Researcher: The target is a bacterial tRNA (guanine-N(1)-)-methyltransferase C-terminal domain-containing protein.

Target sequence: MQSDAVPLALDVALVHYPVVNKTGETIGAALTNLDLHDIARACRTFGVGRFYVVTPHHDQQGMIREILAHWRTGHGARANPDRSAALALVRICPDLDSLYAAVTAERGQRPTILATSARAGGKSWTFDRSKSAIAAGGPMLLLFGTAWGLAPEVLAGVDGVLPPIVGPDISYNHISVRSAVAIVLDRLLGIRS

Starting minibinder: MSEIFEKYKKMSEEELEEEYKKLGGDYEEVYNESKKDYIESGGEKSFLRLLTLSLALYKKYNQ

A model of the two together, with the target as the first chain:
Amino acid sequence: MQSDAVPLALDVALVHYPVVNKTGETIGAALTNLDLHDIARACRTFGVGRFYVVTPHHDQQGMIREILAHWRTGHGARANPDRSAALALVRICPDLDSLYAAVTAERGQRPTILATSARAGGKSWTFDRSKSAIAAGGPMLLLFGTAWGLAPEVLAGVDGVLPPIVGPDISYNHISVRSAVAIVLDRLLGIRS
Amino acid sequence: MSEIFEKYKKMSEEELEEEYKKLGGDYEEVYNESKKDYIESGGEKSFLRLLTLSLALYKKYNQ
Repeated sequence: MQSDAVPLALDVALVHYPVVNKTGETIGAALTNLDLHDIARACRTFGVGRFYVVTPHHDQQGMIREILAHWRTGHGARANPDRSAALALVRICPDLDSLYAAVTAERGQRPTILATSARAGGKSWTFDRSKSAIAAGGPMLLLFGTAWGLAPEVLAGVDGVLPPIVGPDISYNHISVRSAVAIVLDRLLGIRS
Repeated sequence: MSEIFEKYKKMSEEELEEEYKKLGGDYEEVYNESKKDYIESGGEKSFLRLLTLSLALYKKYNQ
């Protein structure tokens, strides 16, 4: 259905603050180049509207802007138009309040906010429920936490939490965030044959 | 713009590679799909600078 692509009312946010480190302390994690590029490409693949990167660190924001300048315009855009198309989705927000305001302004209403977590918890939304909500057309925002996950106050403020991605070895649950994004988007939006 | 961002913008390629090594990186071992595209677009210094900056900021914020 490539010729009939209607933009989804679905946005993704990669959240670097507030997240927790391995000891449970609230931190602002660093963005990686791999996360930026890989998640942007996944978002473009699945028809996500915007890919928001949330970071309070001015040096991180500057780094992202330089990457975007190279690939969205100039020589990089000519060298790799597919990467340019993916990175065109990226927006920078300094904090969650700015993120929510930006999405609300873009979509014309407050989105349903779903988080991902490596840990099971309350406010559970199944993937099936989430797929149905997307199909119904209401705007939705998916939050992905970096480091050791979104801080508890973020999870307390969302509308729902998607189930953790669990493999057959339940003792190992350390999938990278860029992999988690791709798996979640495929579960929600992937075309099955 | 932060001090580290401006510092790295002023470094030569040799200085950036040396800084990357001091941070524990090994540029010859870097696999990154965008590295080829940066090189082909004439941007290898920019890639090395951004790679070094990314590692430095990772260490700064993930301690």

Modeller: All structures and effects on binding described here are computed predictions, not laboratory measurements.

Researcher: What does Ser54Phe do in the binder's fourth helix?

Modeller: It is predicted to impair binding, so the starting sequence remains the working design. Ser54 only grazes target Leu31, Thr32, Asn33 and Met63, and with phenylalanine the binder cannot be placed reliably. There may be too little room for a ring.

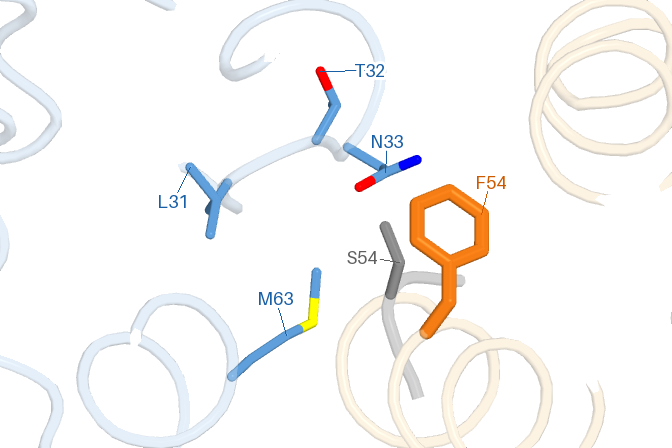
Ser54Phe near target Leu31, Thr32, Asn33 and Met63, with the old side chain gray, the new one orange and target residues blue. Only one of the repeated predictions is pictured each time, with dashes for its possible hydrogen bonds; only those that persist from model to model count as bonds in the text.

Researcher: And Asp37Gln, in helix 3?

Modeller: That design comes out ahead in the prediction and becomes the working design. Aspartate rests on target Trp71, hydrogen-bonds to Asn80 and forms a salt bridge with Arg83. The longer, neutral glutamine hydrogen-bonds to target Asn33 and His37 while lying against His37, Trp71 and Arg83. The binder also shifts: its Glu29, Val30 and Glu33 reach target Arg178, Thr32 and Leu34 respectively, so the benefit may be spread out.

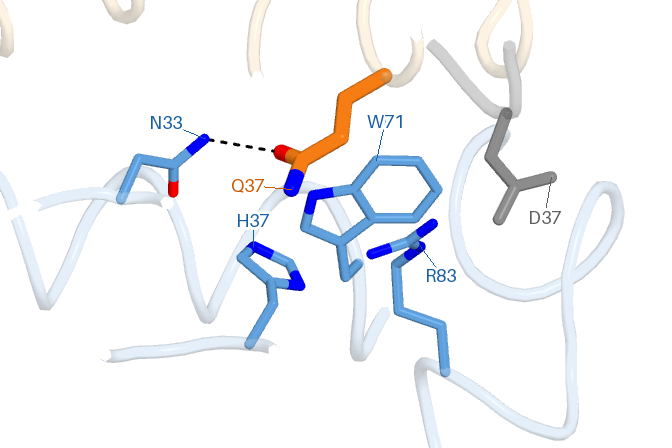
Asp37Gln with target Asn33, His37, Trp71 and Arg83, the old binder overlaid on the new pose.

Researcher: What about Glu17Lys/Gln37Asp/Glu44Ala?

Modeller: The combination is predicted to be neutral and is not kept. Binder position 17, in helix 2, makes no lasting contact either way. Asp37 recovers its earlier partners, and Ala44, in helix 4, gives up glutamate's contact with target His75. New contacts from binder Ser46 and Leu50 to target His70 may offset losing the glutamine.

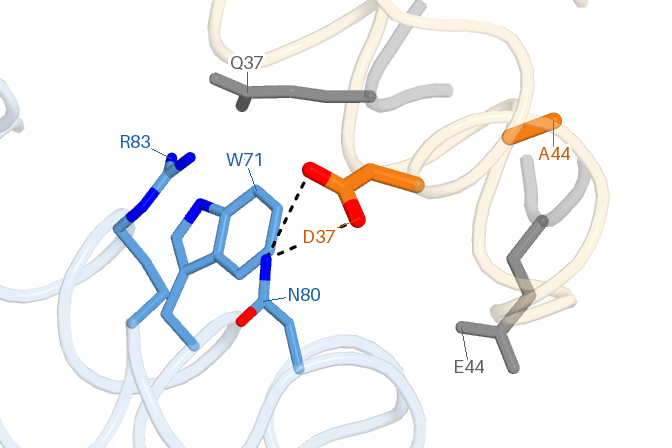
Gln37Asp/Glu44Ala with target Trp71, Asn80 and Arg83, the old binder overlaid on the new pose.

Researcher: How does Glu40Asp/Leu53Phe/Leu57Phe fare?

Modeller: It is far less likely to bind, by the model, and is dropped. Glu40, in helix 3, hydrogen-bonds to target Asn80 and pairs with Arg83. In helix 4, both leucines touch target Met63, and Leu57 also meets target Asp59 and Gln60. The variant has no dependable pose, and the shorter acid or either ring could be responsible.

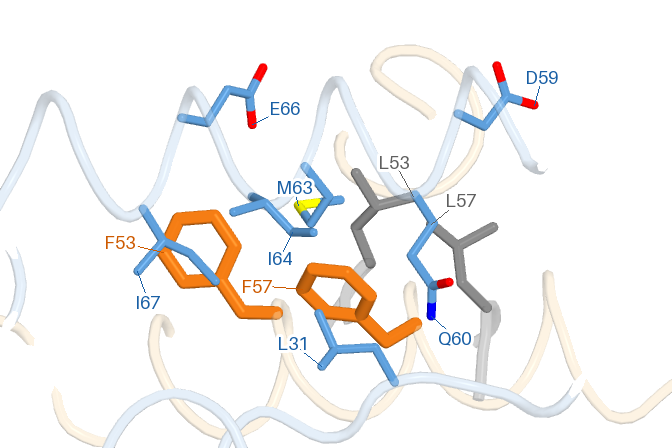
Leu53Phe/Leu57Phe amid target residues including Asp59, Gln60 and Met63.

Researcher: What happens with Phe5Leu in helix 1?

Modeller: It is predicted to destabilize the complex, so the working design keeps Phe5. The ring lies against target Asp59 and Met63, whereas the smaller leucine holds no steady contact, apparently falling short of the surface in this design.

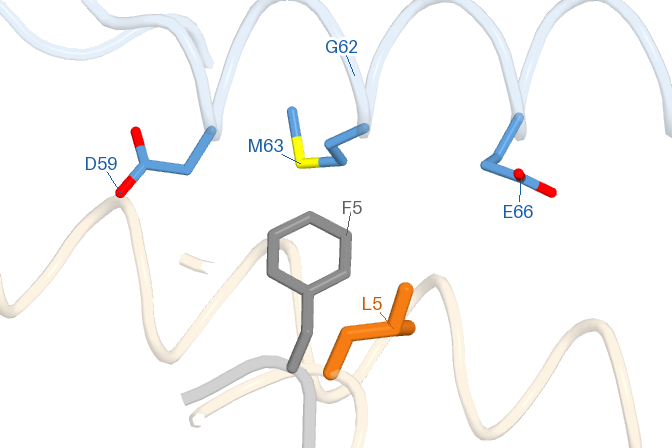
Phe5Leu beside target Asp59, Gly62, Met63 and Glu66.

Researcher: And removing a charge from helix 3 with Glu33Gln?

Modeller: This mutation is predicted to be deleterious and is left out. Glu33 touches target Leu34, and glutamine loses that contact. The salt bridge from binder Glu29 to target Arg178 also disappears, as does the packing of binder Gln37 on target Arg83, suggesting a disturbance along the helix.

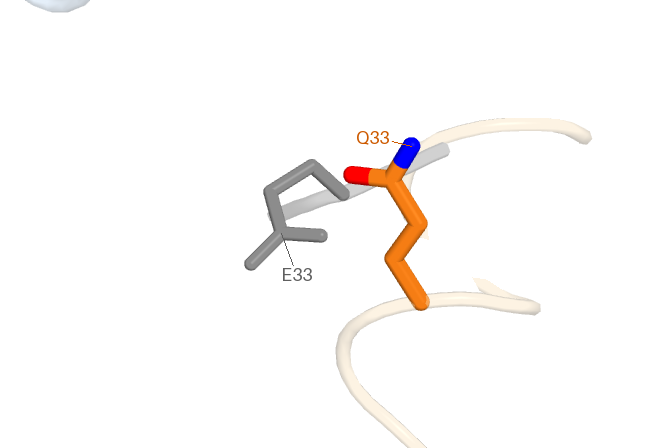
Glu33Gln, the old binder overlaid on the new pose, with no target residue near enough to draw.

Researcher: What does Phe47Tyr/Leu50Tyr/Leu51Phe do to helix 4?

Modeller: The design comes out behind in the prediction and is set aside. Tyr47 keeps phenylalanine's contacts with target His70 and Trp71 and adds a hydrogen bond to Trp71. Tyr50 still touches target Glu66, now hydrogen-bonding to it and reaching Ile67. Position 51 only brushes target Asn33 either way. However, binder Gln37 loses its hydrogen bond to target Asn33 and its contact with Arg83, so losses elsewhere may outweigh the new bonds.

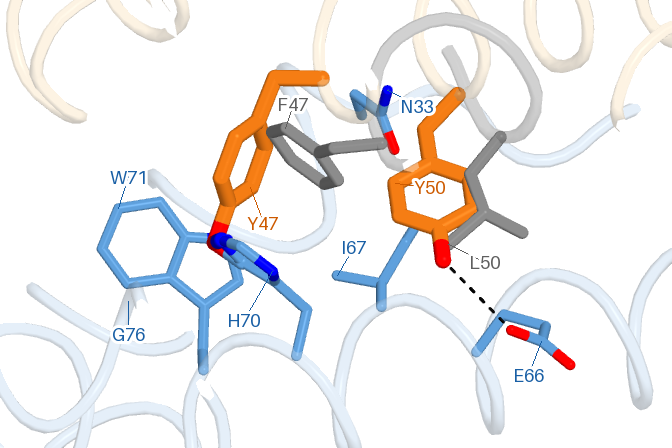
Phe47Tyr/Leu50Tyr with target residues including Glu66, Ile67, His70 and Trp71.

Researcher: What about Leu57Tyr alone?

Modeller: It is predicted to impair binding severely, and leucine stays. Leu57 sits against target Asp59, Gln60 and Met63, while the tyrosine variant yields no trustworthy pose. This design seems unable to accommodate the larger side chain.

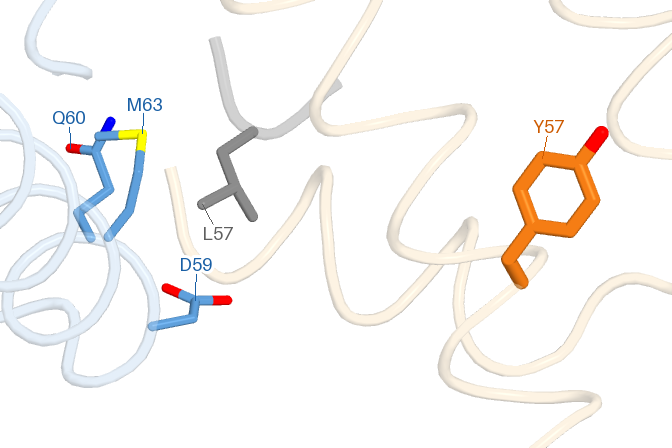
Leu57Tyr overlaid on the earlier design's pose, near target Asp59, Gln60 and Met63.

Researcher: And Leu50Met?

Modeller: By the model, that design is much less likely to bind, so it is discarded. Leu50 leans on target Glu66, and with methionine no convincing complex emerges. Both are hydrophobic, so the cost may lie in exchanging a branched side chain for a longer, more flexible one.

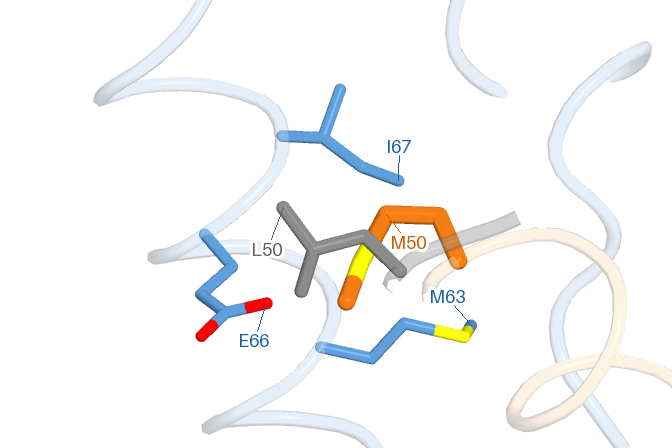
Leu50Met near target Met63, Glu66 and Ile67.

Researcher: How does Phe5Leu/Ser46Leu/Leu50Ile compare?

Modeller: It is predicted to stabilize the complex, and all three mutations enter the working design. Leu5 keeps the contact with target Asp59 and trades Met63 for Gly62. In helix 4, Leu46 reaches target His70 where serine had no stable partner, and Ile50 moves from target Glu66 to Ile67, a better match for a nonpolar side chain. Since Phe5Leu alone is unfavorable, the helix 4 mutations probably matter, though neither is isolated.

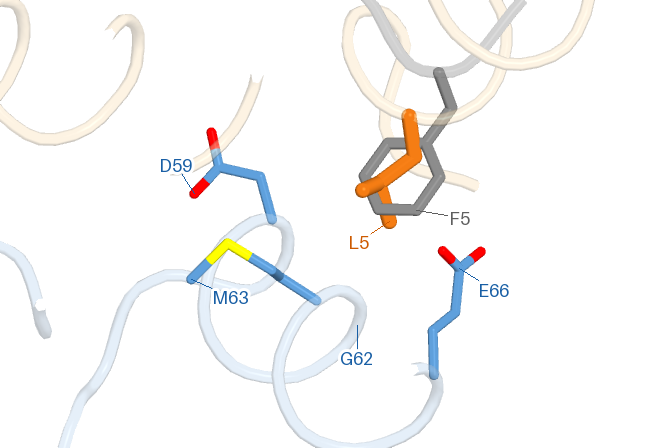
Phe5Leu within the triple mutant, beside target Asp59, Gly62, Met63 and Glu66.

Researcher: What does a positive charge do, as in Leu57Lys?

Modeller: It is predicted to be strongly deleterious and is not adopted. Leucine's packing against target Asp59 and Gln60 gives way to an uncertain pose. Lysine could in principle pair with that aspartate, but the position seems to need nonpolar bulk.

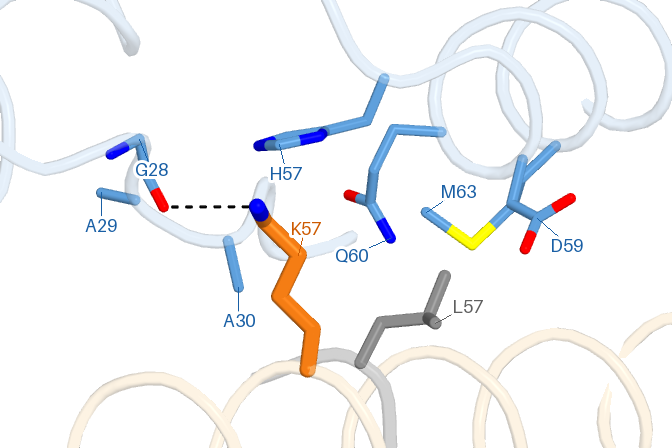
Leu57Lys with target residues including Asp59, Gln60 and Met63.

Researcher: And Leu5Ala?

Modeller: That falls behind in the prediction, so Leu5 remains. Alanine loses leucine's contacts with target Asp59 and Gly62, and neighboring binder Ile4 also lets go of that aspartate. A methyl group is probably too short to hold helix 1 against this surface.

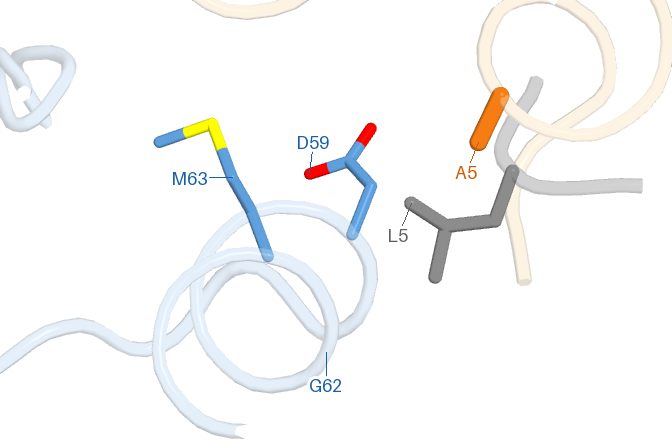
Leu5Ala near target Asp59, Gly62 and Met63.

Researcher: What comes of Glu18Lys/Ser34Asn/Leu57Tyr?

Modeller: Together they are predicted to impair binding, leaving the working design unchanged. Position 18, in helix 2, stays off the interface. In helix 3, Asn34 just grazes target Asn33, where serine had no regular contact. Tyr57 retains target Asp59 and Gln60, adds Ala30 and His57, and hydrogen-bonds to Asp59. Meanwhile binder Ser2, Ile4 and Leu5 each lose a contact, so the price may be paid in helix 1.

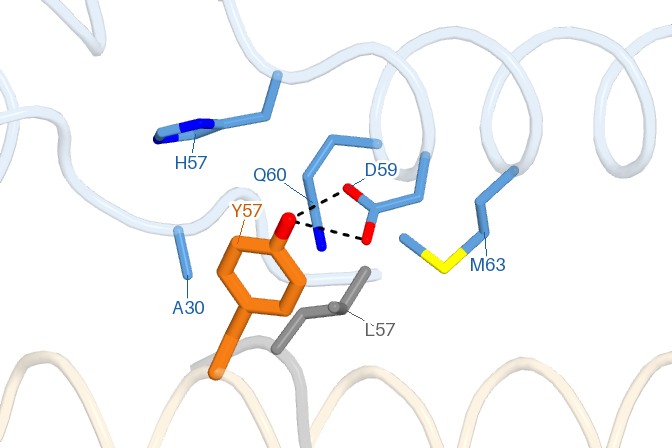
Leu57Tyr with target Ala30, His57, Asp59, Gln60 and Met63.

Researcher: What about Gly42Ala, in the loop between helices 3 and 4?

Modeller: It is predicted to destabilize the complex greatly, so glycine is retained. Alanine presses on target His70, which glycine hardly touches, but binder Tyr38 loses that histidine and binder Ile4 loses target Asp59. The methyl may crowd the site, or the turn may need glycine's backbone freedom.

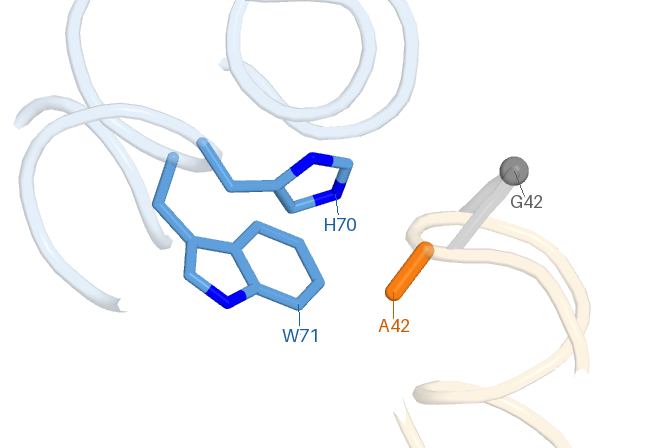
Gly42Ala with target His70 and Trp71, the old binder overlaid on the new pose.

Researcher: And Ser34Asn/Ala56Ile/Leu57Tyr?

Modeller: This set is predicted to improve binding and becomes the working design. Unlike serine, Asn34 hydrogen-bonds to target Asn33 and touches Leu34. Tyr57 adds target Met63 to leucine's partners, Asp59 and Gln60, and binder Glu33 gains salt bridges with target Arg41 and Arg83. Position 56, in helix 4, has no persistent target contact before or after. This design differs from Glu18Lys/Ser34Asn/Leu57Tyr only at positions 18 and 56, so direct contacts there cannot explain the reversal. An effect on how the helices sit is plausible.

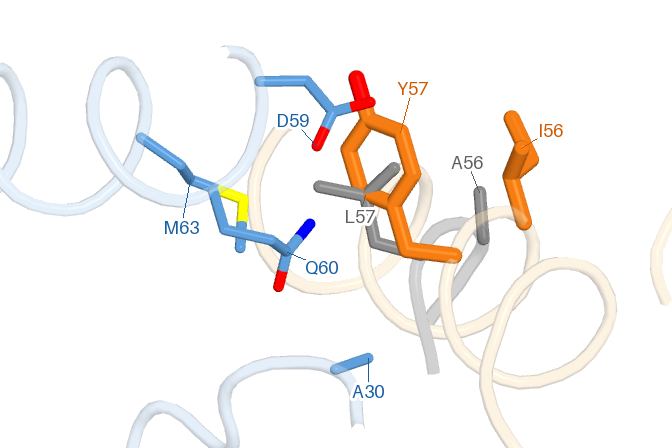
Ala56Ile/Leu57Tyr with target Ala30, Asp59, Gln60 and Met63.

Researcher: How does Gln37Arg/Tyr38Thr/Tyr57His turn out?

Modeller: It comes out far behind in the prediction and is rejected. In the working design, Gln37 engages target Trp71 and Asn80, Tyr38 in helix 3 hydrogen-bonds to target Asn33, His37 and Trp71, and Tyr57 covers target Asp59, Gln60 and Met63. The variant finds no reliable placement. Threonine probably cannot span tyrosine's network, arginine may repel target Arg83, and histidine offers less nonpolar surface, but these effects cannot be separated.

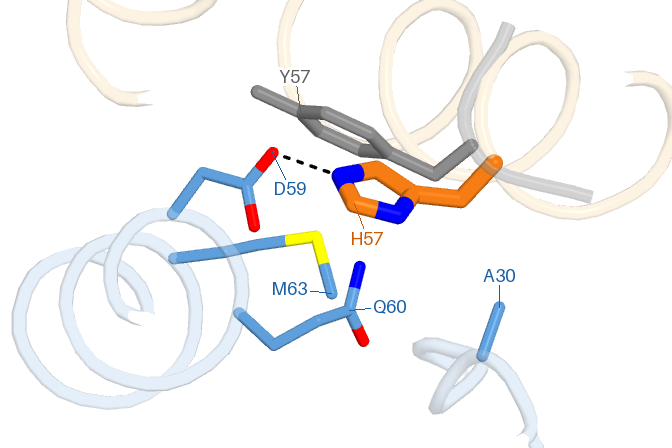
Binder Tyr57His near target Ala30, Asp59, Gln60 and Met63.

Researcher: What does Tyr57Phe do?

Modeller: It is predicted to be beneficial and joins the working design. Phenylalanine keeps the contacts with target Asp59, Gln60 and Met63, suggesting that the ring does the work without the hydroxyl. Binder Leu5 gains target Met63, while binder Asn34 loses target Asn33 and Leu34.

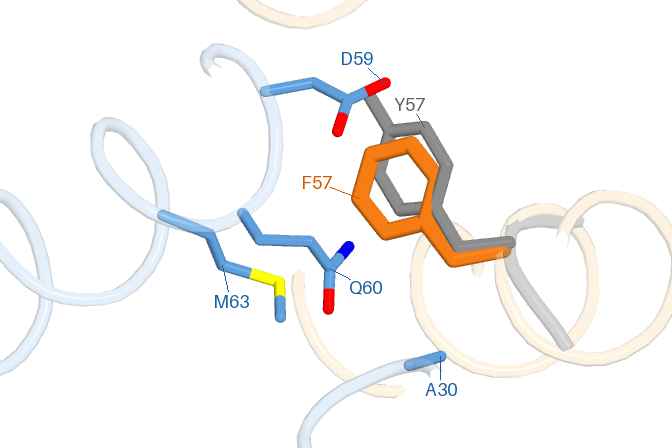
Tyr57Phe beside target Ala30, Asp59, Gln60 and Met63.

Researcher: Which design is best overall?

Modeller: This one, which by the model is far more likely to bind than the start. It carries Phe5Leu/Ser34Asn/Asp37Gln/Ser46Leu/Leu50Ile/Ala56Ile/Leu57Phe.

Final sequence: MSEILEKYKKMSEEELEEEYKKLGGDYEEVYNENKKQYIESGGEKLFLRILTLSLIFYKKYNQ

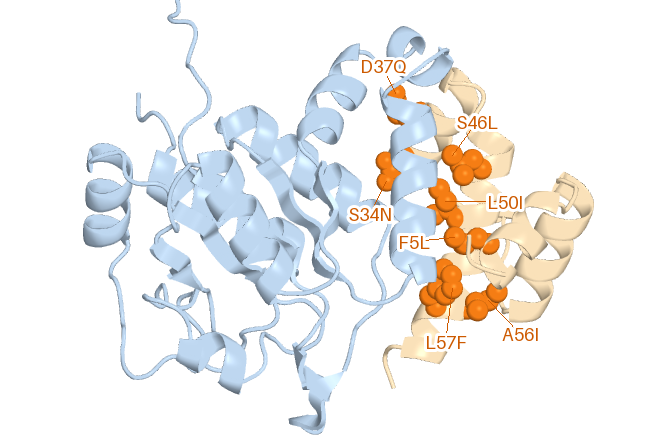
The final complex, with the target pale blue, the binder pale orange and side chains that differ from the start as orange spheres.

Researcher: So what does this target want from a binder?

Modeller: The predictions favor nonpolar side chains along the target helix from Asp59 to His70. Binder Leu5, Leu53 and Phe57 gather around target Met63, binder Ile50 meets target Ile67, and binder Leu46 covers target His70. Alongside, binder Lys9 and Arg49 pair with target Glu66, and binder Lys60 with target Asp59. Binder Tyr61 and Asn62 hold the target loop at Ala30.

On helix 3 they favor polar groups: an acid at 33 for target Arg41 and Arg83, glutamine at 37 for target Trp71 and Asn80, and tyrosine at 38 among target Asn33, His37, His70 and Trp71.

They disfavor alanine at binder positions 5 and 42, glutamine at 33, methionine at 50, phenylalanine at 54 and lysine at 57. A ring at 57 depends on its surroundings: it is favored here only alongside binder Asn34 and Ile56, with phenylalanine preferred over tyrosine.